A phenylalanine at the very end of the target chain is the most distinctive residue of this site, which otherwise consists of hydrophobic strand residues bordered by loops and lysines. The target is a ubiquitin-like domain-containing protein from Endopterygota, and the binder is a 120-residue nanobody. Nobody has measured binding here: every structure and outcome is computed.

Target sequence: MIITLKNLQQQTFTIEIDPSKTVKDLKDKIEAQEKYPALHQKLIYAGKILVDDDPLTQYNIDEKKFIVVMVSKPKVAETSTSNTDDAAKERTRYF

Starting nanobody: QVQLQESGGGLVQAGGSLRLSCAASGSTFSINYYGWYRQAPGKEREQVAGIFSDGDTDYADSVKGRFTISRDNDTVYLQMNSLKPEDTAVYYCAAVEVESDYSDGPKKYWGQGTQVTVSS

A model of the two together, with the target as the first chain:
């Protein structure tokens, strides 16, 4: 299935994942693609915070909707690989 | 619609303590996160502490071990201990709402702020 995610800056991205996988597996894919540390991700769907050990099928995710991703700690201080140069705005916010 | 009102700011000597309160009113059942932010003159607003609806918390490194966020229903607190002059700022409460009925995305709400001044 293709999951659409949205952050607090209204930016979107997609993750392709087998719906039999867990929320933790989704967080790991998000980390690989977007560099958000999985341990610091909060995923929210339909007013619920998604729990790591739950299968994605438990949440009845509609591919026409999105999951909100919040990252509680900045990734920038922990990575020496700088830049996302695509920020038209002056800086990146996690909240 | 959510409204946030901060209170508890003031003048305190370095090493002192303050407790900030944030009262949320309106349709608060869809709020998944409350946060405290601060802004000093000429600086950008920065996250200080946050609490999620599952009880998980996070803190900026500069305040970790000195500040404690807590929540009681629709009131959020920030206990600030061992205050330093560099903690001087306007402190803002924020809330993030993710509605159960799909909408245009997450909504952020802000309070008007409360001044905290730490004298040396």
């Amino acid at each position: 299935m293709i999951i659409t995610l949205k952050n607090l800056q209204q930016q979107t991205f997609t993750i392709e994942i087998d719906p039999s996988k867990t929320v933790k597996d989704l967080k790991d894919k998000i980390e690989a693609q977007e560099k958000y540390p999985a341990l610091h991700q909060k995923l929210i769907y339909a007013g619920k915070i998604l729990v790591d050990d739950d299968p994605l099928t438990q949440y009845n995710i509609d591919e026409k909707k999105f999951i909100v991703v919040m990252v509680s700690k900045p990734k920038v201080a922990e990575t020496s690989t700088s830049n996302t140069d695509d920020a038209a705005k002056e800086r990146t916010r996690y909240f | 619609q959510v409204q946030l009102q901060e209170s508890g700011g003031g003048l305190v000597q370095a090493g002192g303590s303050l407790r900030l309160s944030c009262a949320a009113s309106g349709s608060t059942f869809s709020i998944n996160y409350y946060g405290w932010y601060r802004q000093a003159p000429g600086k950008e607003r920065e996250q200080v502490a946050g609490i999620f609806s599952d009880g998980d918390t996070d803190y900026a490194d500069s305040v970790k071990g000195r500040f404690t966020i807590s929540r009681d229903n629709d009131t959020v607190y920030l206990q600030m201990n061992s205050l330093k002059p560099e903690d001087t700022a306007v402190y803002y409460c924020a809330a993030v709402e993710v509605e159960s009925d799909y909408s245009d995305g997450p909504k952020k709400y802000w309070g008007q702020g409360t001044q905290v001044t730490v004298s040396s």

Residues are numbered sequentially along each chain, without an antibody numbering scheme. Each trial alters the working design, the best nanobody so far, and is compared with it. The changes fall in its three binding loops, CDR1, CDR2 and CDR3.

## Trial 1

What happens when CDR3 receives S100P and K108R?

Prediction: The variant ranks about the same, and neither change is kept. Ser100 rests against the target's Ala46, which proline only grazes. Lys108 brushes the target's Leu8 and Phe95, and arginine adds only faint contact with Arg93 and Tyr94. The binder's Asp58 stops packing against the target's Ser72.

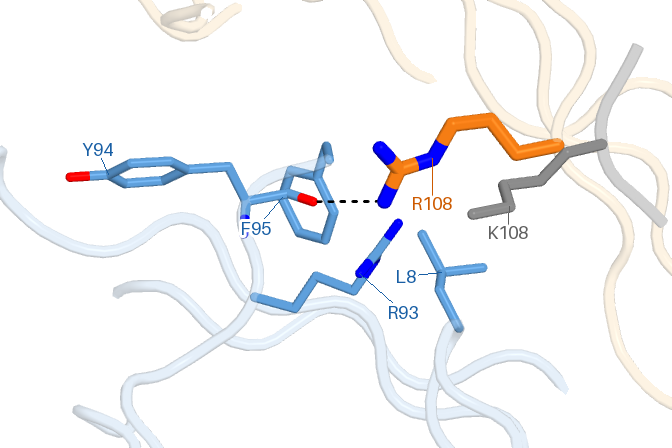
K108R near the target's Leu8, Arg93, Tyr94 and Phe95, with the old side chain gray, the new one orange and target residues blue. Each close-up shows one of several predicted models, with close polar atoms joined by dashes; the discussion ignores those that don't recur across predictions.

## Trial 2

How does Y33W, a larger ring in CDR1, compare?

Prediction: The ranking is essentially level, so Tyr33 stays. Both rings lie against the target's Met70 and Phe95, suggesting that either can cover this hydrophobic pair. New contacts elsewhere, including the binder's Tyr102 with the target's Tyr45 and Ala46, bring no net gain.

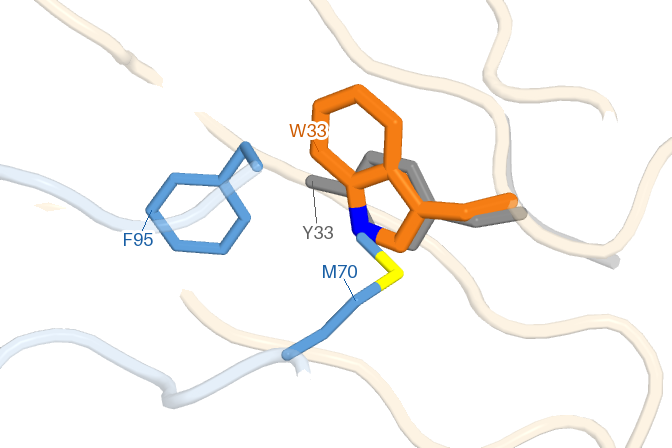
Y33W beside the target's Met70 and Phe95.

## Trial 3

What follows from F52V in CDR2 with K108I in CDR3?

Prediction: This design ranks far worse and is dropped. Phe52 had covered the target's Lys42 and Met70, while Lys108 only skimmed Leu8 and Phe95. The variant cannot be placed reliably on the target, so its contacts are unknown. Losing the broad ring is a plausible cause, but the two changes cannot be separated.

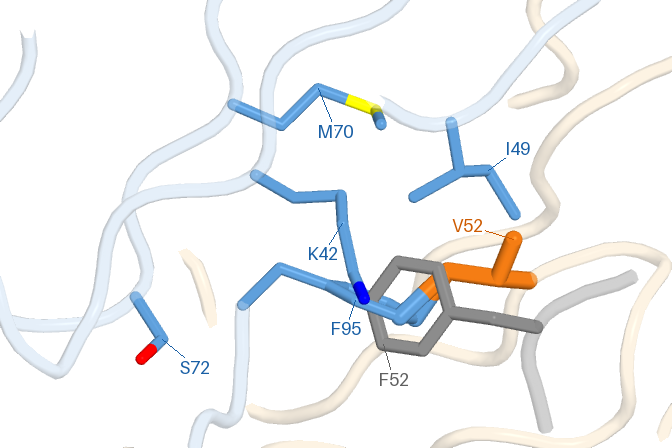
F52V with the target's Lys42, Ile49, Met70, Ser72 and Phe95.

## Trial 4

How does the CDR3 pair P106W and K108R fare?

Prediction: It is a better predicted binder and becomes the working design. Pro106 lay against the target's Lys6, Leu8 and Val68, with a backbone hydrogen bond to Gln10. Tryptophan packs against Leu8, Gln10 and Val68, while position 108 remains at the fringe of Leu8 and Phe95.

The binder's Asp104 also gains a salt bridge to the target's Lys6, and its Asn32 settles against Gly47. A broad ring may suit the hydrophobic Leu8 and Val68 surface, though neither change is tested alone.

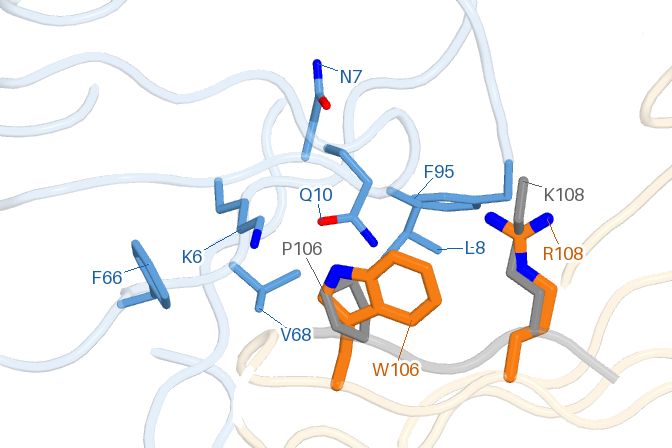
P106W and K108R among target residues including Lys6, Leu8, Gln10, Val68 and Phe95.

## Trial 5

What does S100P do by itself in the present CDR3?

Prediction: The design ranks higher, and Pro100 is carried forward. In this background serine packs only against the target's Lys65, whereas proline reaches Tyr45 and Ala46 as well. Its rigid, nonpolar ring probably fits these loops. Trial 1 showed no gain with the same proline, so the benefit may depend on the CDR3 shape that accompanies Trp106.

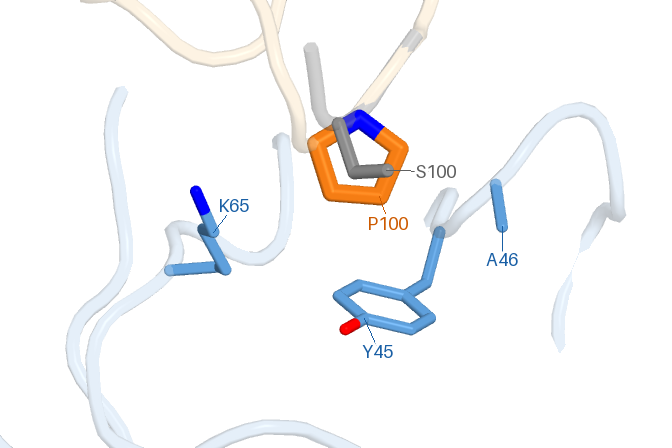
S100P beside the target's Tyr45, Ala46 and Lys65.

## Trial 6

Where does S103P, further along CDR3, leave the design?

Prediction: The variant is superior by the score and takes over as the working design. Serine and proline both make only glancing contact with the target's Phe66, so contacts do not explain the gain. Proline restricts the backbone and may help hold the loop in its bound shape.

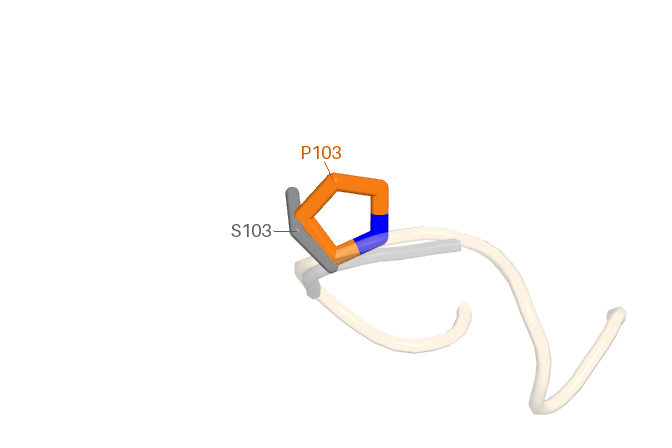
S103P, with no target residue close enough to be drawn.

## Trial 7

What is the effect of Y33S in CDR1?

Prediction: It is a far poorer predicted binder, and tyrosine is retained. The ring packed against the target's Met70 and Phe95, which small, polar serine hardly reaches. The binder's Asn32 also loses packing against the target's Gly47, and its Val98 loses a backbone hydrogen bond to that glycine. The ring thus seems to support the wider interface, a role that new contacts with the target's Tyr94 do not replace.

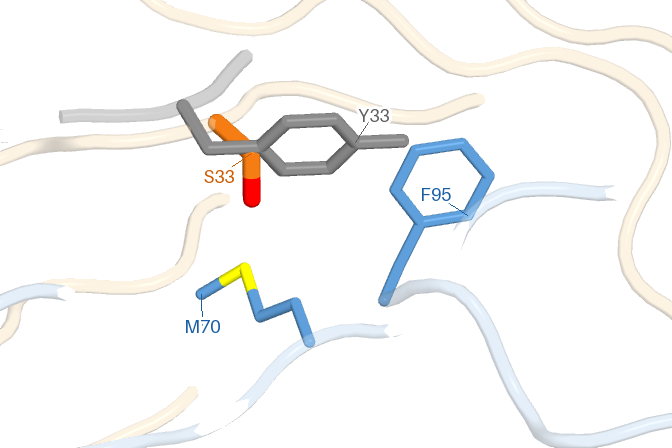
Y33S next to the target's Met70 and Phe95.

## Trial 8

How does Y33L fare at the same CDR1 position?

Prediction: Leucine ranks lower than tyrosine and is not kept. It still meets the target's Met70 and Phe95, and the binder's Phe52 gains contact with Ser72. Taken with the tryptophan and serine results, this suggests that a hydrophobic side chain does part of the job and a flat aromatic face does it better.

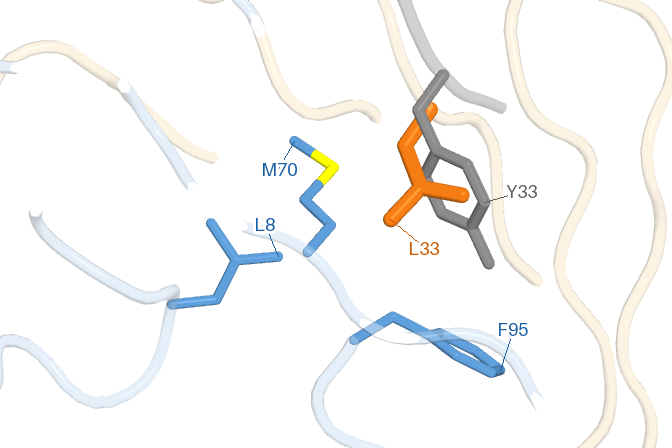
Y33L with the target's Leu8, Met70 and Phe95.

## Trial 9

What comes of combining S53V in CDR2 with R108H in CDR3?

Prediction: The pair is far inferior by the score and is discarded. Position 53 only brushes the target's Ile49, before and after. In the working design, Arg108 now packs against the target's Leu8 and hydrogen-bonds to the Phe95 backbone; the shorter histidine does neither.

The binder's Trp106 gains contacts, but its Val96 loses the target's Leu8 and its Asp58 loses Phe95. Arginine's reach may matter, although Val53 could also be responsible.

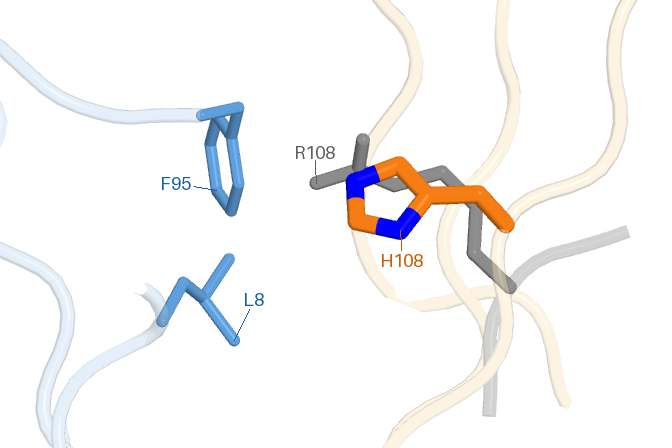
R108H near the target's Leu8 and Phe95.

## Trial 10

What does V96L, one extra carbon in CDR3, do?

Prediction: The two designs rank about equally, and Val96 remains. Valine contacts the target's Leu8, and leucine adds Met70. Meanwhile, the binder's Trp106 and Arg108 lose their hydrogen bonds to the target backbone at Asn7 and Phe95, respectively. The gain and losses may cancel.

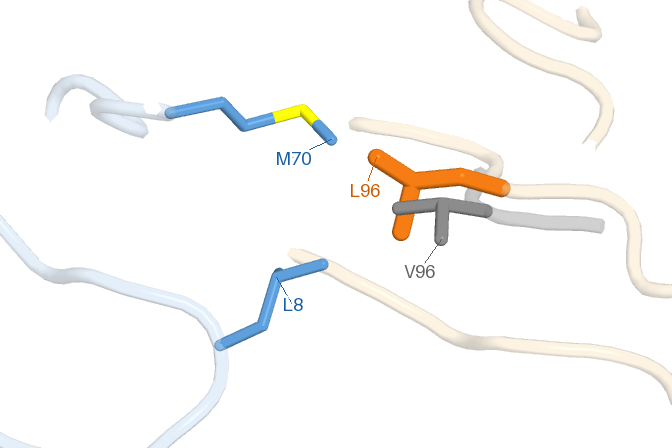
V96L beside the target's Leu8 and Met70.

## Trial 11

How does lengthening a CDR1 amide with N32Q turn out?

Prediction: The variant ranks far lower, so Asn32 stays. Asparagine nestles against the target's Ile44 and Gly47 and hydrogen-bonds to the Gly47 backbone. Glutamine keeps that bond and the Ile44 contact but no longer packs against the glycine.

The binder's Val98 loses its own backbone bond to Gly47, and packing of its Asp58 and Asp104 against the target is lost too. The longer amide probably holds the two proteins slightly apart.

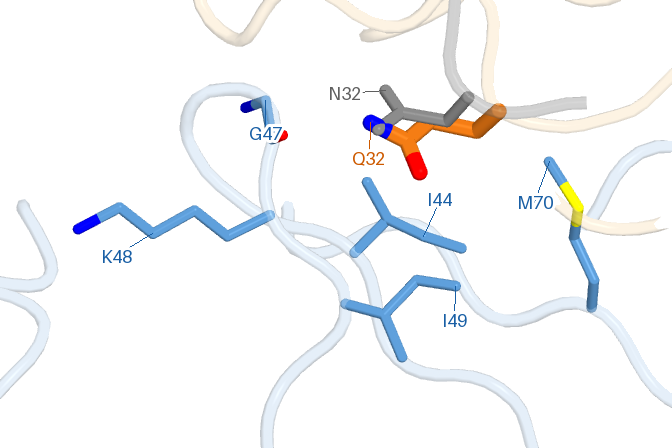
N32Q among target residues including Ile44, Gly47 and Ile49.

## Trial 12

What about lengthening a CDR3 acid with D104E?

Prediction: The result is a poorer predicted binder, and the change is dropped. Aspartate packs against the target's Lys6, forms a salt bridge with it and hydrogen-bonds to Gln10. Glutamate has only a backbone hydrogen bond with Lys6 and packing against Gln10. The charge is unchanged, so the extra length probably misplaces the carboxylate.

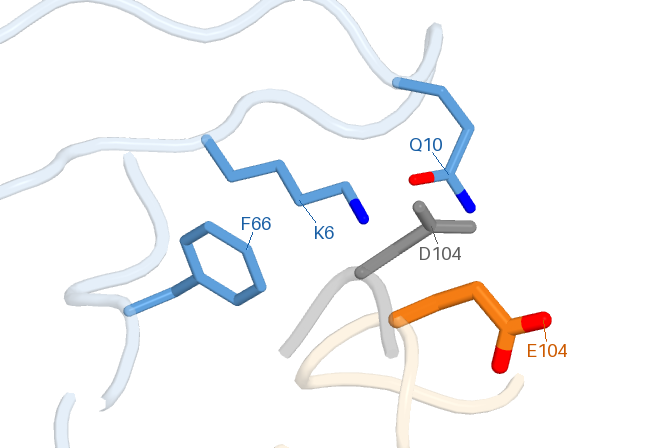
D104E with the target's Lys6, Gln10 and Phe66.

## Trial 13

How do S53R in CDR2 and V96A in CDR3 fare together?

Prediction: They rank far worse, and both are discarded. Ser53 had grazed the target's Ile49, and Val96 had rested against Leu8, but the variant yields no trustworthy bound arrangement. Alanine could leave a hydrophobic gap, or arginine could bring unwelcome bulk and charge near the target's lysines. This trial cannot tell which.

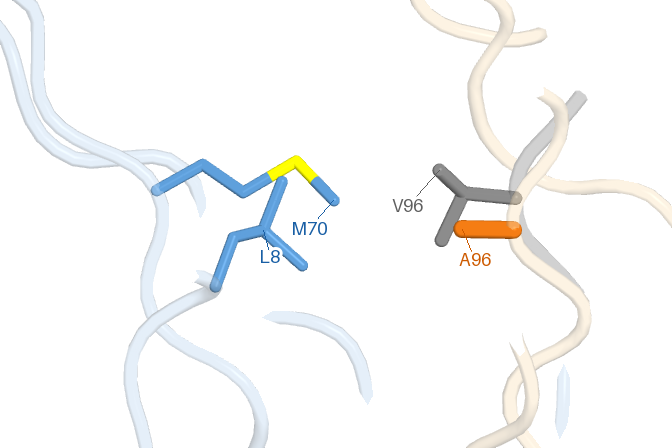
V96A near the target's Leu8 and Met70.

## Trial 14

What happens when D56S removes a charge from CDR2?

Prediction: The ranking hardly moves, and the working design keeps Asp56. Its packing and salt bridge with the target's Lys42 give way to a serine hydrogen bond, while the binder's Phe52 gains contact with Ile44. The binder's Asp54 also pairs with Lys42, which may make a second acid dispensable.

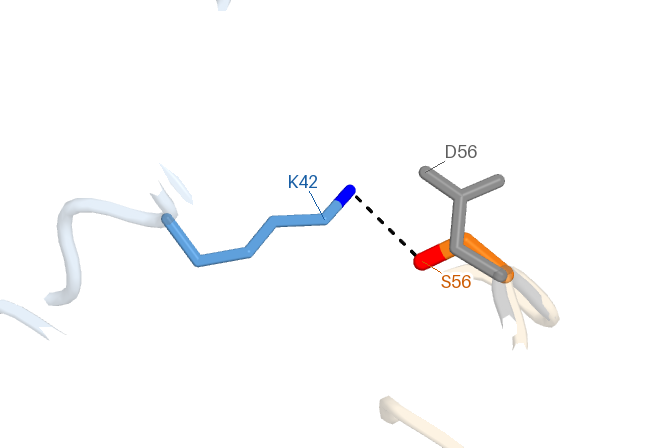
D56S beside the target's Lys42.

## Trial 15

What results from D58I in CDR2 plus R108Y in CDR3?

Prediction: By the score this variant is far inferior, so neither change is adopted. Asp58 lay against the target's Phe95, whereas isoleucine meets Ser72 instead. Tyrosine preserves Arg108's contact with the target's Leu8 but not its hydrogen bond to the Phe95 backbone.

The binder's Asp104 and Trp106 also lose hydrogen bonds, to the target's Gln10 and Asn7. Both changes loosen contact with Phe95, which may explain the drop without singling out either.

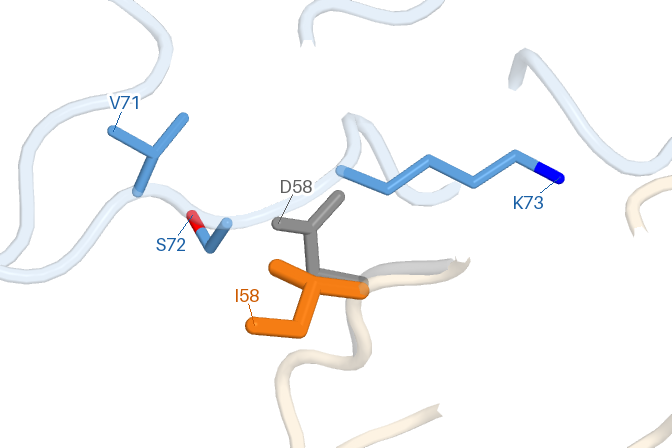
D58I near the target's Val71, Ser72 and Lys73, with the old binder laid onto the new pose.

## Trial 16

How does Y33F in CDR1 combined with P100G in CDR3 compare?

Prediction: This combination ranks worse and is set aside. Phenylalanine covers the target's Met70 and Phe95 as tyrosine did. Glycine gives up proline's packing against the target's Tyr45, Ala46 and Lys65, only skimming the last. Lost packing and rigidity at position 100 would agree with trial 5, though the missing tyrosine hydroxyl may contribute.

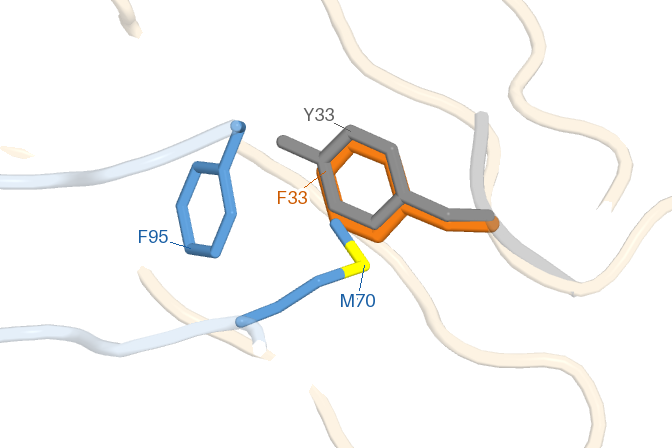
Y33F with the target's Met70 and Phe95.

## Trial 17

What is the outcome of lengthening two CDR2 acids, D54E and D58E?

Prediction: The variant ranks lower, leaving both aspartates in place. Glu54 keeps the salt bridge to the target's Lys42 and the contact with Ile49. Glu58 keeps Phe95 and adds packing and a hydrogen bond with Ser72. These contacts do not account for the decline, though longer side chains may cost more to hold still.

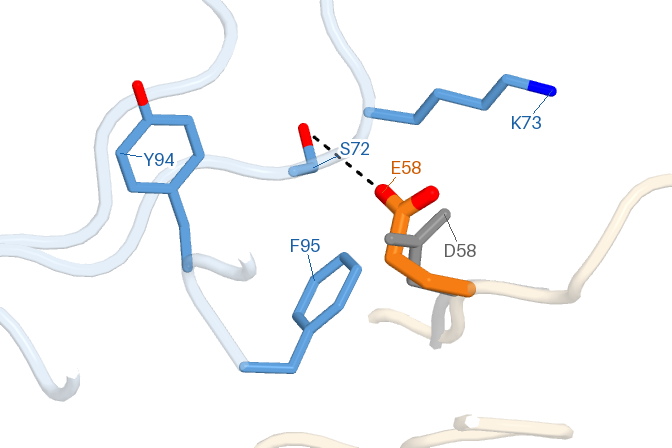
D58E among the target's Ser72, Lys73, Tyr94 and Phe95.

## What the target wants

The best design overall comes from trial 6. It carries S100P, S103P, P106W and K108R, all in CDR3, and ranks far better than the start, with a confidently predicted interface.

Final nanobody: QVQLQESGGGLVQAGGSLRLSCAASGSTFSINYYGWYRQAPGKEREQVAGIFSDGDTDYADSVKGRFTISRDNDTVYLQMNSLKPEDTAVYYCAAVEVEPDYPDGWKRYWGQGTQVTVSS

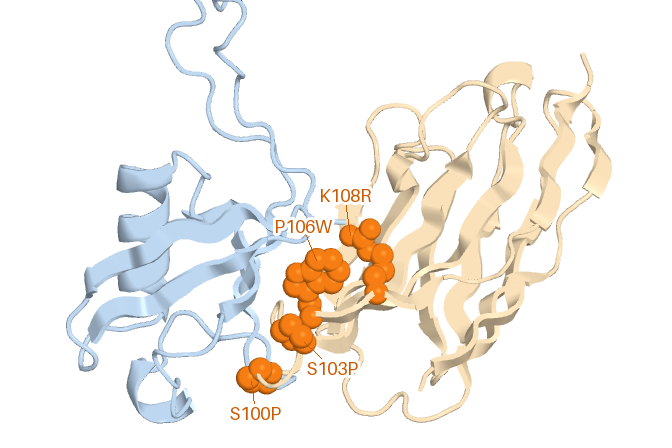
The final complex, with the target pale blue, the binder pale orange and side chains that differ from the start as orange spheres.

The predictions favor aromatic cover for the target's hydrophobic surface: a ring at binder position 33 over Met70 and Phe95, Phe52 alongside it, and Trp106 over Leu8 and Val68. Valine or leucine at binder position 96 suits Leu8, and Arg108 links Leu8 to the Phe95 backbone. The evidence for positions 52, 106 and 108 comes only from paired changes.

At the target's Ile44 and Gly47, the predictions favor the short amide of Asn32, with the binder's Val98 close by. They favor short acids at the target's lysines, Asp104 for Lys6 and Asp54 for Lys42, while position 56 tolerates serine. In CDR3, Pro100 fits against the target's Tyr45, Ala46 and Lys65, and Pro103 may steady the loop.

The predictions argue against small or aliphatic side chains at binder position 33, longer ones at 32 and 104, and combinations that give up Phe52 or loosen the hold on the target's Phe95.